The binding site on the bacterial endoribonuclease HigB poses a problem of mixed chemistry. Basic and acidic side chains lie among exposed backbone groups and small nonpolar patches, so a binder must cover the nonpolar surface without leaving polar groups buried and unpaired.

HigB sequence: MITSFKHRGLKELFNKGRSARISPALKARCLTRLDALDAATRPQDMNVPGFDFHPLKGKPKRYSVHVSGNRCLTFEWRDGGPVRVNLEDCH

Starting minibinder, 91 residues: MSEEELFELAYEVVLEEFYELEKEFKDSEKALELLKKFIEKQRDIVRRNFVRLVNGRGGKVEIKEAVEYFKELGKENAELAKKSIEKALSQ

Predicted complex (target, then binder):
């Protein structure tokens, strides 16, 4: 279960199904990835064909799934759940 | 249109994307069996998203908005199913 967001637009999208801060072209992809993330019990549950799930280097430990183009959904894992969920450039 | 009728419309919008995908796999019994499993999950996925959309709008959602929302969600869900099926067929 997601307990925090770093990106305000993802929080709005997840709770309300739309956000002025998220490109319309990314909405469905973000929602499907957010729903998978909310249901995940470990980070590796995000290893879904098409998501390009992988850990990121550095601290704190983060994970990434691909959304579209050069946009990625990233998250940390704390207390058994995803936290600080963000939408950022994959590079 | 009642809320439940709007939900059924949303569900049919999503199913149409999966029926189009079904045509792409018509010659593979394994792929069609896998696709059936994805289709069986769609009603619950649509219900969850419908509740999210309705709650985010204070209980009232326009028909055009719901159709657009679920068309995009259906396209993404079908694309993910296609990638999962293609991976399974390549093994």
């Amino acid at each position: 279960m997601i307990t925090s967001f770093k990106h305000r637009g993802l929080k709005e999208l997840f709770n309300k199904g739309r956000s002025a801060r998220i490109s319309p072209a990314l909405k469905a992809r973000c929602l499907t990835r957010l729903d998978a993330l909310d249901a995940a019990t470990r980070p590796q549950d995000m290893n879904v064909p098409g998501f390009d799930f992988h850990p990121l280097k550095g601290k704190p430990k983060r994970y990434s799934v691909h959304v579209s183009g050069n946009r990625c959904l990233t998250f940390e894992w704390r207390d058994g759940g995803p936290v600080r969920v963000n939408l950022e450039d994959c590079h | 249109m009642s809320e439940e009728e709007l939900f059924e419309l949303a569900y049919e919008v999503v199913l149409e994307e999966f029926y189009e995908l079904e045509k792409e796999f018509k010659d593979s019994e394994k792929a069609l069996e896998l696709l059936k499993k994805f289709i069986e999950k769609q009603r619950d996925i649509v219900r969850r998203n419908f509740v999210r959309l309705v709650n985010g709008r204070g209980g009232k959602v326009e028909i055009k908005e719901a159709v657009e929302y679920f068309k995009e969600l259906g396209k993404e869900n079908a694309e993910l199913a296609k990638k999962s099926i293609e991976k399974a067929l390549s093994q």

At the start, Arg52 and Arg57 on binder helix 2 hydrogen-bond to the target backbone at Phe14 and Lys16, respectively. Along binder helix 3, Tyr69 rests against target Gly17, Lys27 and Leu31, Glu76 pairs with target Arg29 and Arg33, Leu80 meets target Phe51, and Lys83 and Lys87 lie against target Pro49.

Each round edits the incumbent, the best design so far. All structures and binding changes are computed, not measured in the laboratory.

## Round 1: N49Y and K71L

With N49Y and K71L present, the binder's hold on HigB is predicted to loosen. On helix 2, Asn49 only grazes target Asp35, whereas Tyr49 lies against both Asp35 and Leu31. Binder Arg52 loses contact with target Gly17 and Leu31, which suggests that the ring crowds it. Position 71 on helix 3 makes no lasting contact in either form, and a new salt bridge from binder Glu72 to target Lys27 does not rescue the variant.

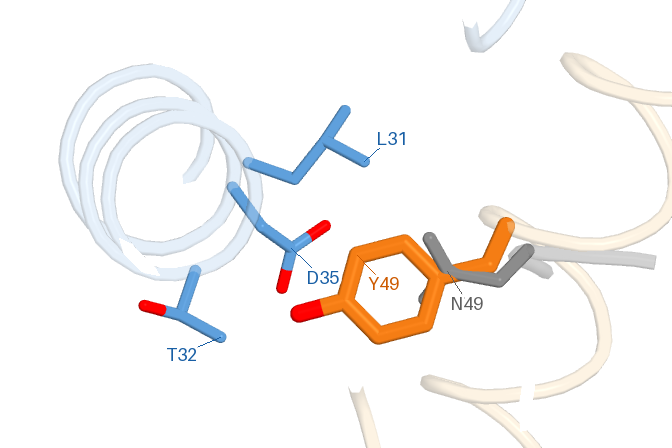
N49Y beside target Leu31, Thr32 and Asp35, with the old side chain in gray, the new one in orange and target residues in blue. Dashes in these pictures mark polar contacts in a single prediction; the text counts only contacts that most of the models share.

## Round 2: R52S and R57W

When R52S and R57W enter the incumbent, predicted binding is greatly weakened. Both arginines hydrogen-bond to the target backbone, and Arg52 also forms a salt bridge with target Asp35. Serine has neither the reach nor the charge to do the same. Tryptophan removes a positive charge close to target Arg18, but any relief is apparently outweighed. The variant has no reliable modelled pose, so these explanations rest on the old contacts.

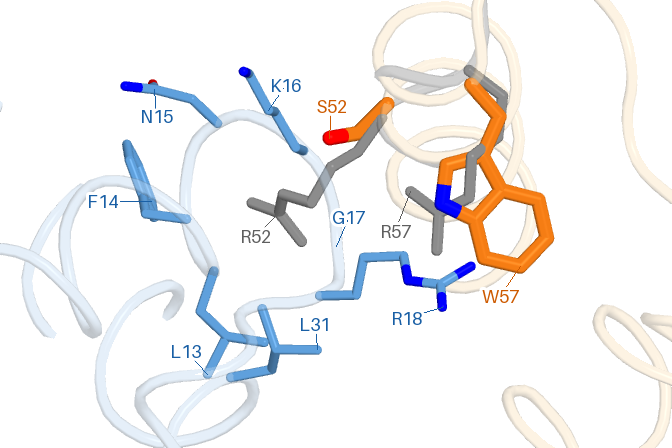
R52S and R57W overlaid on the incumbent's pose, near target Phe14, Lys16, Arg18 and Leu31.

## Round 3: G56S and E76D

Modelling suggests that, with G56S and E76D, the binder loses much of its affinity. Glu76 lies across target Ala28, Arg29 and Thr32 while pairing with Arg29 and Arg33. Aspartate keeps the charge but is one carbon shorter and may fall short of these partners. On helix 2, serine adds a side chain where Gly56 skims target Lys16. The variant cannot be placed with confidence, and either edit could be responsible.

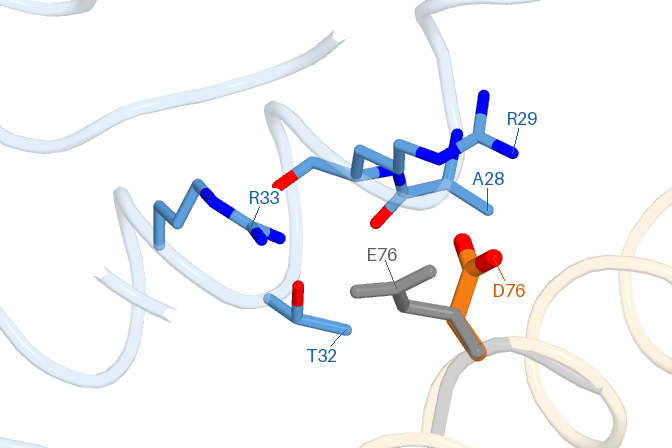
E76D overlaid on the incumbent's pose, with target Ala28, Arg29, Thr32 and Arg33.

## Round 4: R52Y and G56R

Predicted binding for R52Y with G56R is far worse than that of the incumbent. Tyrosine cannot reproduce the salt bridge from Arg52 to target Asp35, and arginine at position 56 would bring bulk and positive charge close to target Lys16. No dependable pose emerges, but an arginine one helical turn away does not appear to replace the one removed.

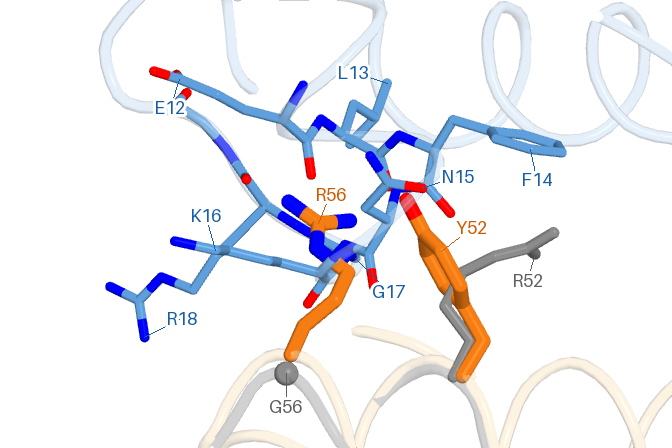
R52Y and G56R overlaid on the incumbent's pose, along the target stretch from Glu12 to Ser19.

## Round 5: L53R and E76I

With L53R and E76I in place, the binder's hold is expected to stay about the same. The pose shifts. On helix 2, Leu53 only brushes target Lys16, but Arg53 hydrogen-bonds to the Phe14 backbone, rests on Leu31 and pairs with Asp35. Binder Arg52 gives up its bond to target Phe14 and its contacts with Gly17 and Leu31, while gaining a salt bridge to Asp38.

Ile76 trades the glutamate's salt bridges for packing against target Thr32 and Phe51. Binder Glu65 also pairs with target Lys27, and binder Tyr69 reaches target Thr32. Gains and losses seem to cancel, and the starting design remains the incumbent.

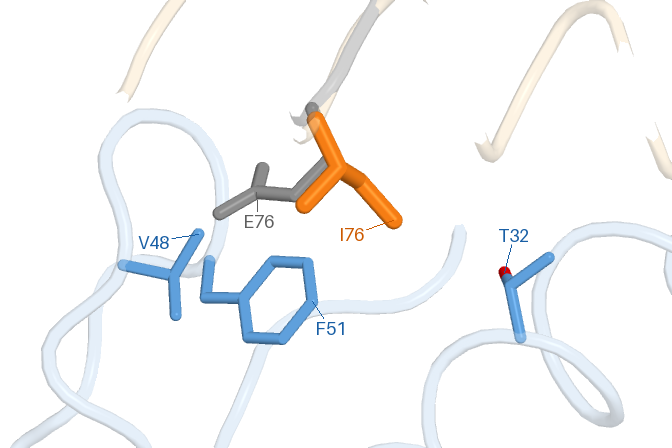
E76I with the old binder overlaid on the new pose, near target Thr32, Val48 and Phe51.

## Round 6: L73V and L80K

Introducing L73V and L80K on helix 3 weakens predicted binding. Leu80 sits against target Phe51, and a charged lysine is probably a poorer partner for that aromatic ring. Leu73 makes only light contact with target Ala28 and Thr32, though valine is shorter and less suited to a helix. The new pose is too uncertain to show what either replacement does.

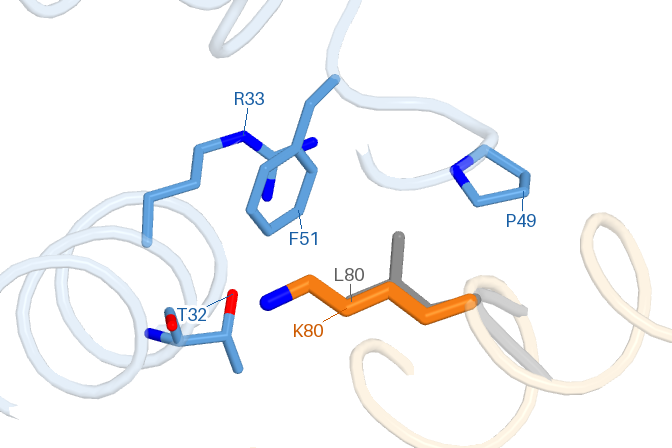
L80K overlaid on the incumbent's pose, with target Thr32, Arg33, Pro49 and Phe51.

## Round 7: E72V and K87R

Upon E72V and K87R, the binder suffers a large loss of modelled affinity. On helix 3, Glu72 grazes target Ala28 and Lys87 lies against target Pro49. Valine may destabilize the helix, and arginine's broader tip may fit the proline less well despite keeping the charge. No reliable pose is obtained, and the modest old contacts do not explain so large a loss.

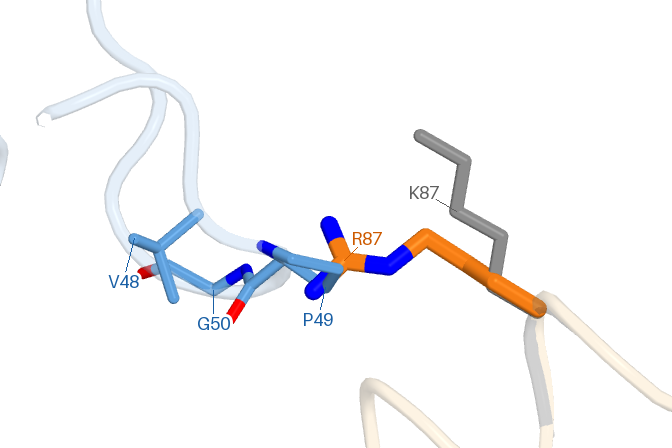
K87R overlaid on the incumbent's pose, beside target Val48, Pro49 and Gly50.

## Round 8: D27G and I45T

For D27G with I45T, computed binding falls far below that of the incumbent. Neither Asp27, in a binder loop, nor Ile45, on helix 2, touches HigB consistently, and the variant has no trustworthy pose. Contacts therefore offer no explanation. A more flexible loop or a less hydrophobic helix might disturb the binder's own fold.

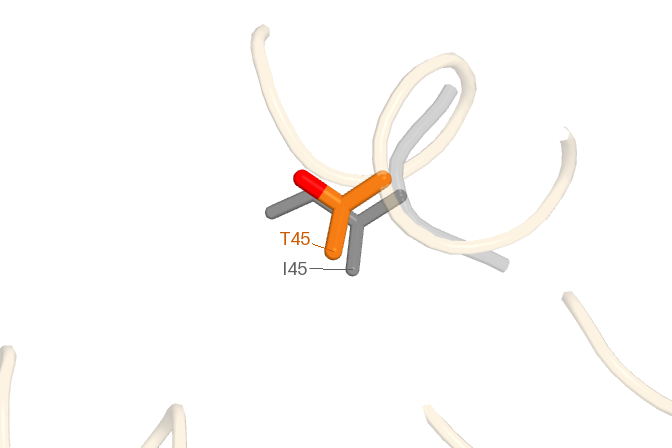
I45T, with no target residue close enough to be drawn.

## Round 9: N49K and N77Q

Once N49K and N77Q are present, the binder's grip is predicted to slacken. Asn49 makes marginal contact with target Asp35, as does Asn77 on helix 3 with target Thr32. Lysine could in principle pair with Asp35, but the pose is too uncertain to support such a bridge. Both replacements are longer and polar, and the lysine may also repel nearby binder Arg52.

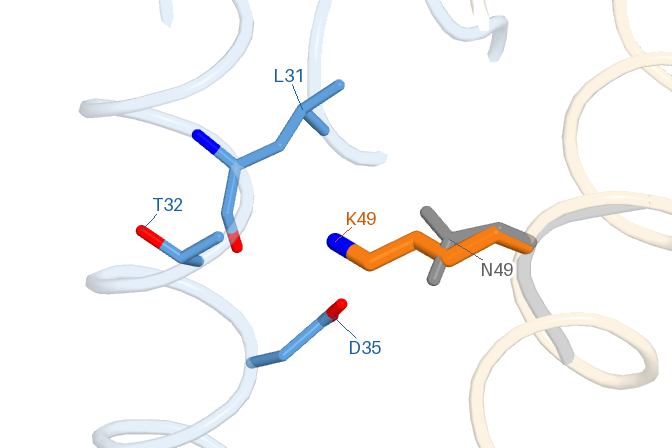
N49K overlaid on the incumbent's pose, near target Leu31, Thr32 and Asp35.

## Round 10: R52W and E76T

When R52W and E76T are introduced, modelled binding is sharply weakened. The pair removes the charges that link binder Arg52 to target Asp35 and binder Glu76 to target Arg29 and Arg33. Losing salt bridges on both helices, with no new arginine to compensate as in round 5, may explain why the variant finds no well-defined pose.

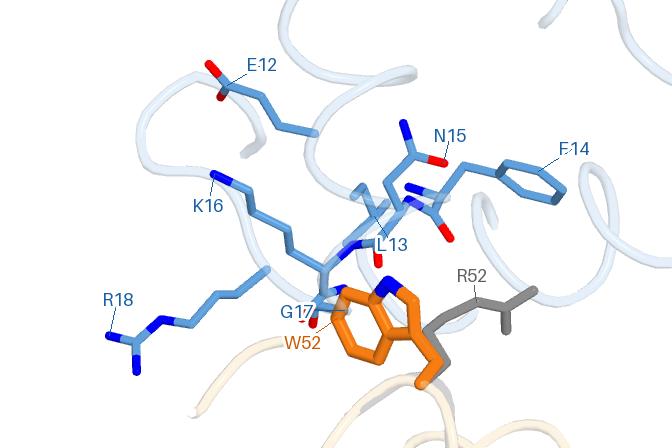
R52W overlaid on the incumbent's pose, along target residues Glu12 to Arg18.

## Round 11: R52P and L80M

Modelling indicates that R52P and L80M cost the binder much of its affinity. Proline can supply neither the arginine's hydrogen bond to target Phe14 nor its salt bridge to Asp35, and it may distort helix 2. Methionine keeps a nonpolar partner for target Phe51 and looks the milder change, but it is not tested alone and the variant's placement is unreliable.

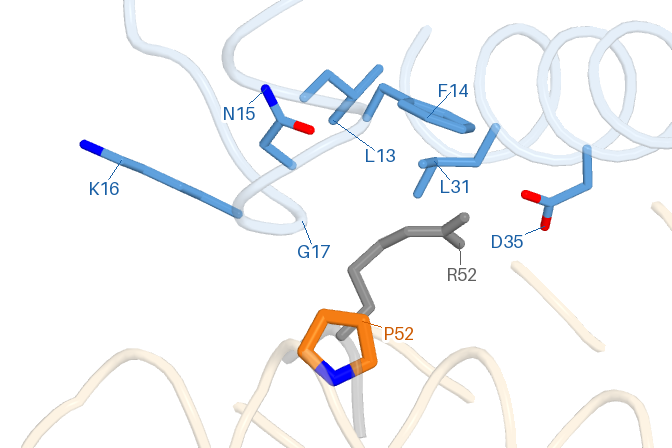
R52P overlaid on the incumbent's pose, near target Phe14, Lys16, Gly17, Leu31 and Asp35.

## Round 12: G56S and L80A

Expected binding for G56S with L80A is far poorer than the incumbent's. Alanine is probably too short to cover target Phe51 as Leu80 does, although no dependable pose confirms this. G56S also appears in round 3, with a similarly large loss, so a side chain at this position near target Lys16 may carry its own cost.

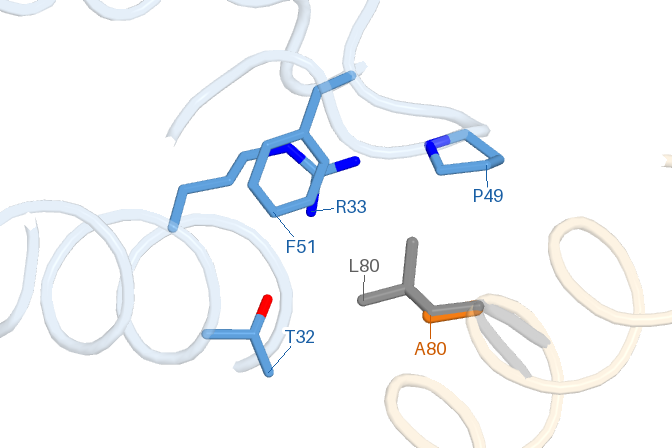
L80A overlaid on the incumbent's pose, with target Thr32, Arg33, Pro49 and Phe51.

## Round 13: S84A

Provided S84A is present, the binder's hold is predicted to tighten greatly. Position 84 on helix 3 only brushes target Pro49, whether as serine or alanine, so the contacts do not explain the gain. Alanine favors helices and lacks a hydroxyl that needs a partner, so it may steady the segment carrying binder Leu80, Lys83 and Lys87. This variant becomes the incumbent.

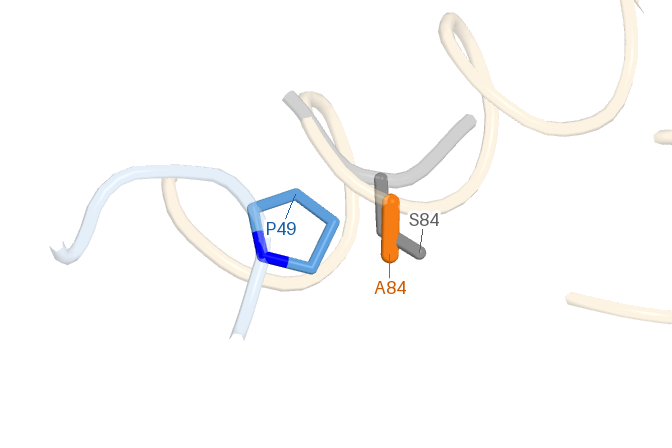
S84A beside target Pro49.

## Round 14: K30R and A84S

Adding K30R and A84S to the new incumbent greatly weakens predicted binding. Position 30 on helix 2 has no persistent target contact with either side chain, and position 84 keeps its faint contact with target Pro49. Because round 13 isolates the benefit of alanine, the return to serine is the likely cause. Ala84 is retained.

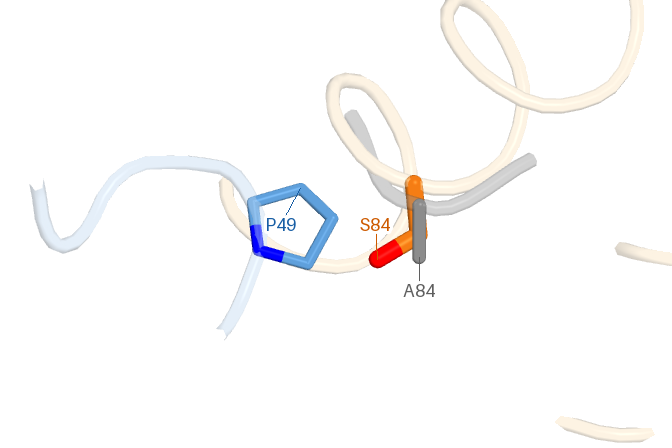
A84S beside target Pro49.

## Round 15: E12K and N49Q

Modelling suggests that the binder loses affinity upon E12K and N49Q. Asn49 lightly touches target Leu31 and Asp35, whereas Gln49 lies against Asp35 and hydrogen-bonds to it. The binder adopts a different pose, however, so the new bond may come at a cost to the overall fit. The charge reversal at position 12 on helix 1 could also contribute, although neither residue there holds a target contact.

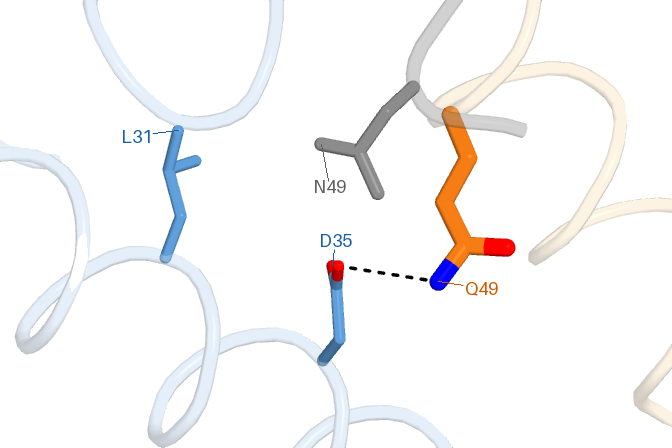
N49Q with target Leu31 and Asp35.

## Round 16: R48N and R52D

Predicted binding for R48N with R52D is far weaker than that of the incumbent. In the incumbent, Arg48 on helix 2 forms salt bridges with target Asp35 and Asp38, and Arg52 also pairs with Asp35. The edits remove both positive charges and set a negative one opposite this acidic patch. Repulsion is plausible, though the variant cannot be reliably positioned.

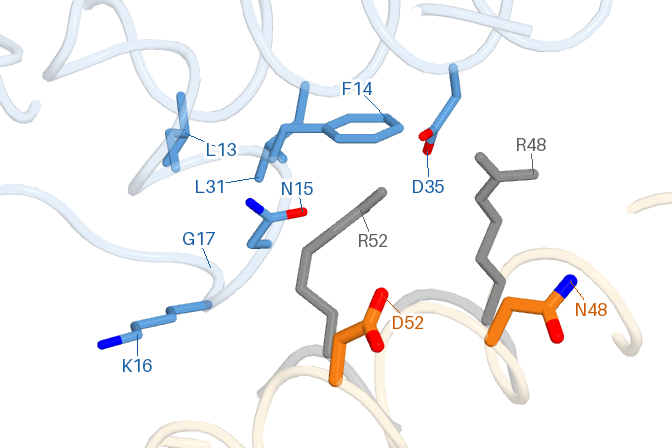
R52D and R48N overlaid on the incumbent's pose, near target Phe14, Lys16, Leu31 and Asp35.

## Round 17: E72D and N77L

With E72D and N77L present, the binder's hold is expected to tighten substantially. Asn77 only grazes target Thr32, whereas Leu77 packs against it, plausibly covering the threonine's methyl group while also favoring the helix. Asp72 keeps the glutamate's charge and its slight contact with target Ala28. The contacts point toward the leucine, but neither edit is isolated. Both are carried forward.

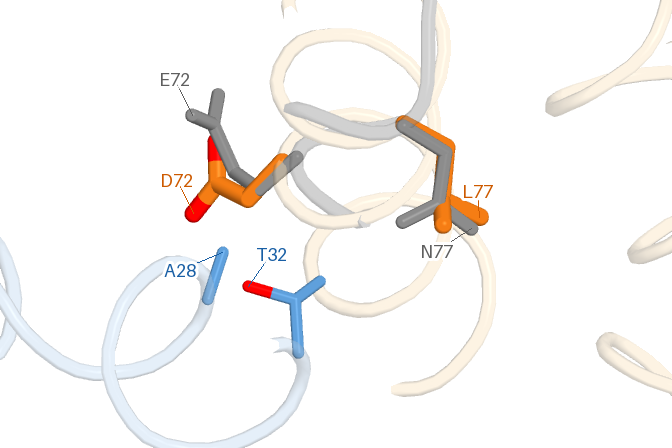
N77L and E72D with target Ala28 and Thr32.

## The final design and what HigB favors

The best design overall carries E72D, N77L and S84A, and is predicted to bind far better than the start, with a confidently modelled interface.

Final sequence: MSEEELFELAYEVVLEEFYELEKEFKDSEKALELLKKFIEKQRDIVRRNFVRLVNGRGGKVEIKEAVEYFKDLGKELAELAKKAIEKALSQ

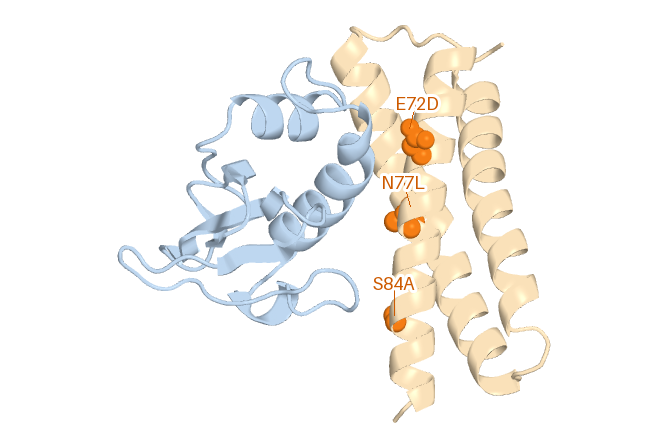
The final complex, with HigB in pale blue, the binder in pale orange and the side chains changed by E72D, N77L and S84A as orange spheres.

On binder helix 2, the predictions favor long, positively charged hydrogen-bond donors. Arg48 pairs with target Asp35 and Asp38, Arg52 links Asp35 to the Phe14 backbone, and Arg57 reaches the Lys16 backbone.

On helix 3, they favor mostly nonpolar packing: Tyr69 on target Gly17 and Leu31, Leu77 on Thr32, Leu80 on Thr32 and Phe51, and the long side chains of Lys83 and Lys87 on Pro49. Alanine is clearly preferred to serine at binder position 84. Glu76 supplies the counter-charge for target Arg29 and Arg33, although isoleucine is tolerated there alongside L53R in a shifted pose.

The predictions argue against replacing binder Arg52, shortening or charging Leu80, and enlarging Asn49 or Gly56, with the caveat that all these changes come from paired edits. They also call for care away from the interface, where edits can sharply lower predicted binding without altering any residue in steady contact with HigB.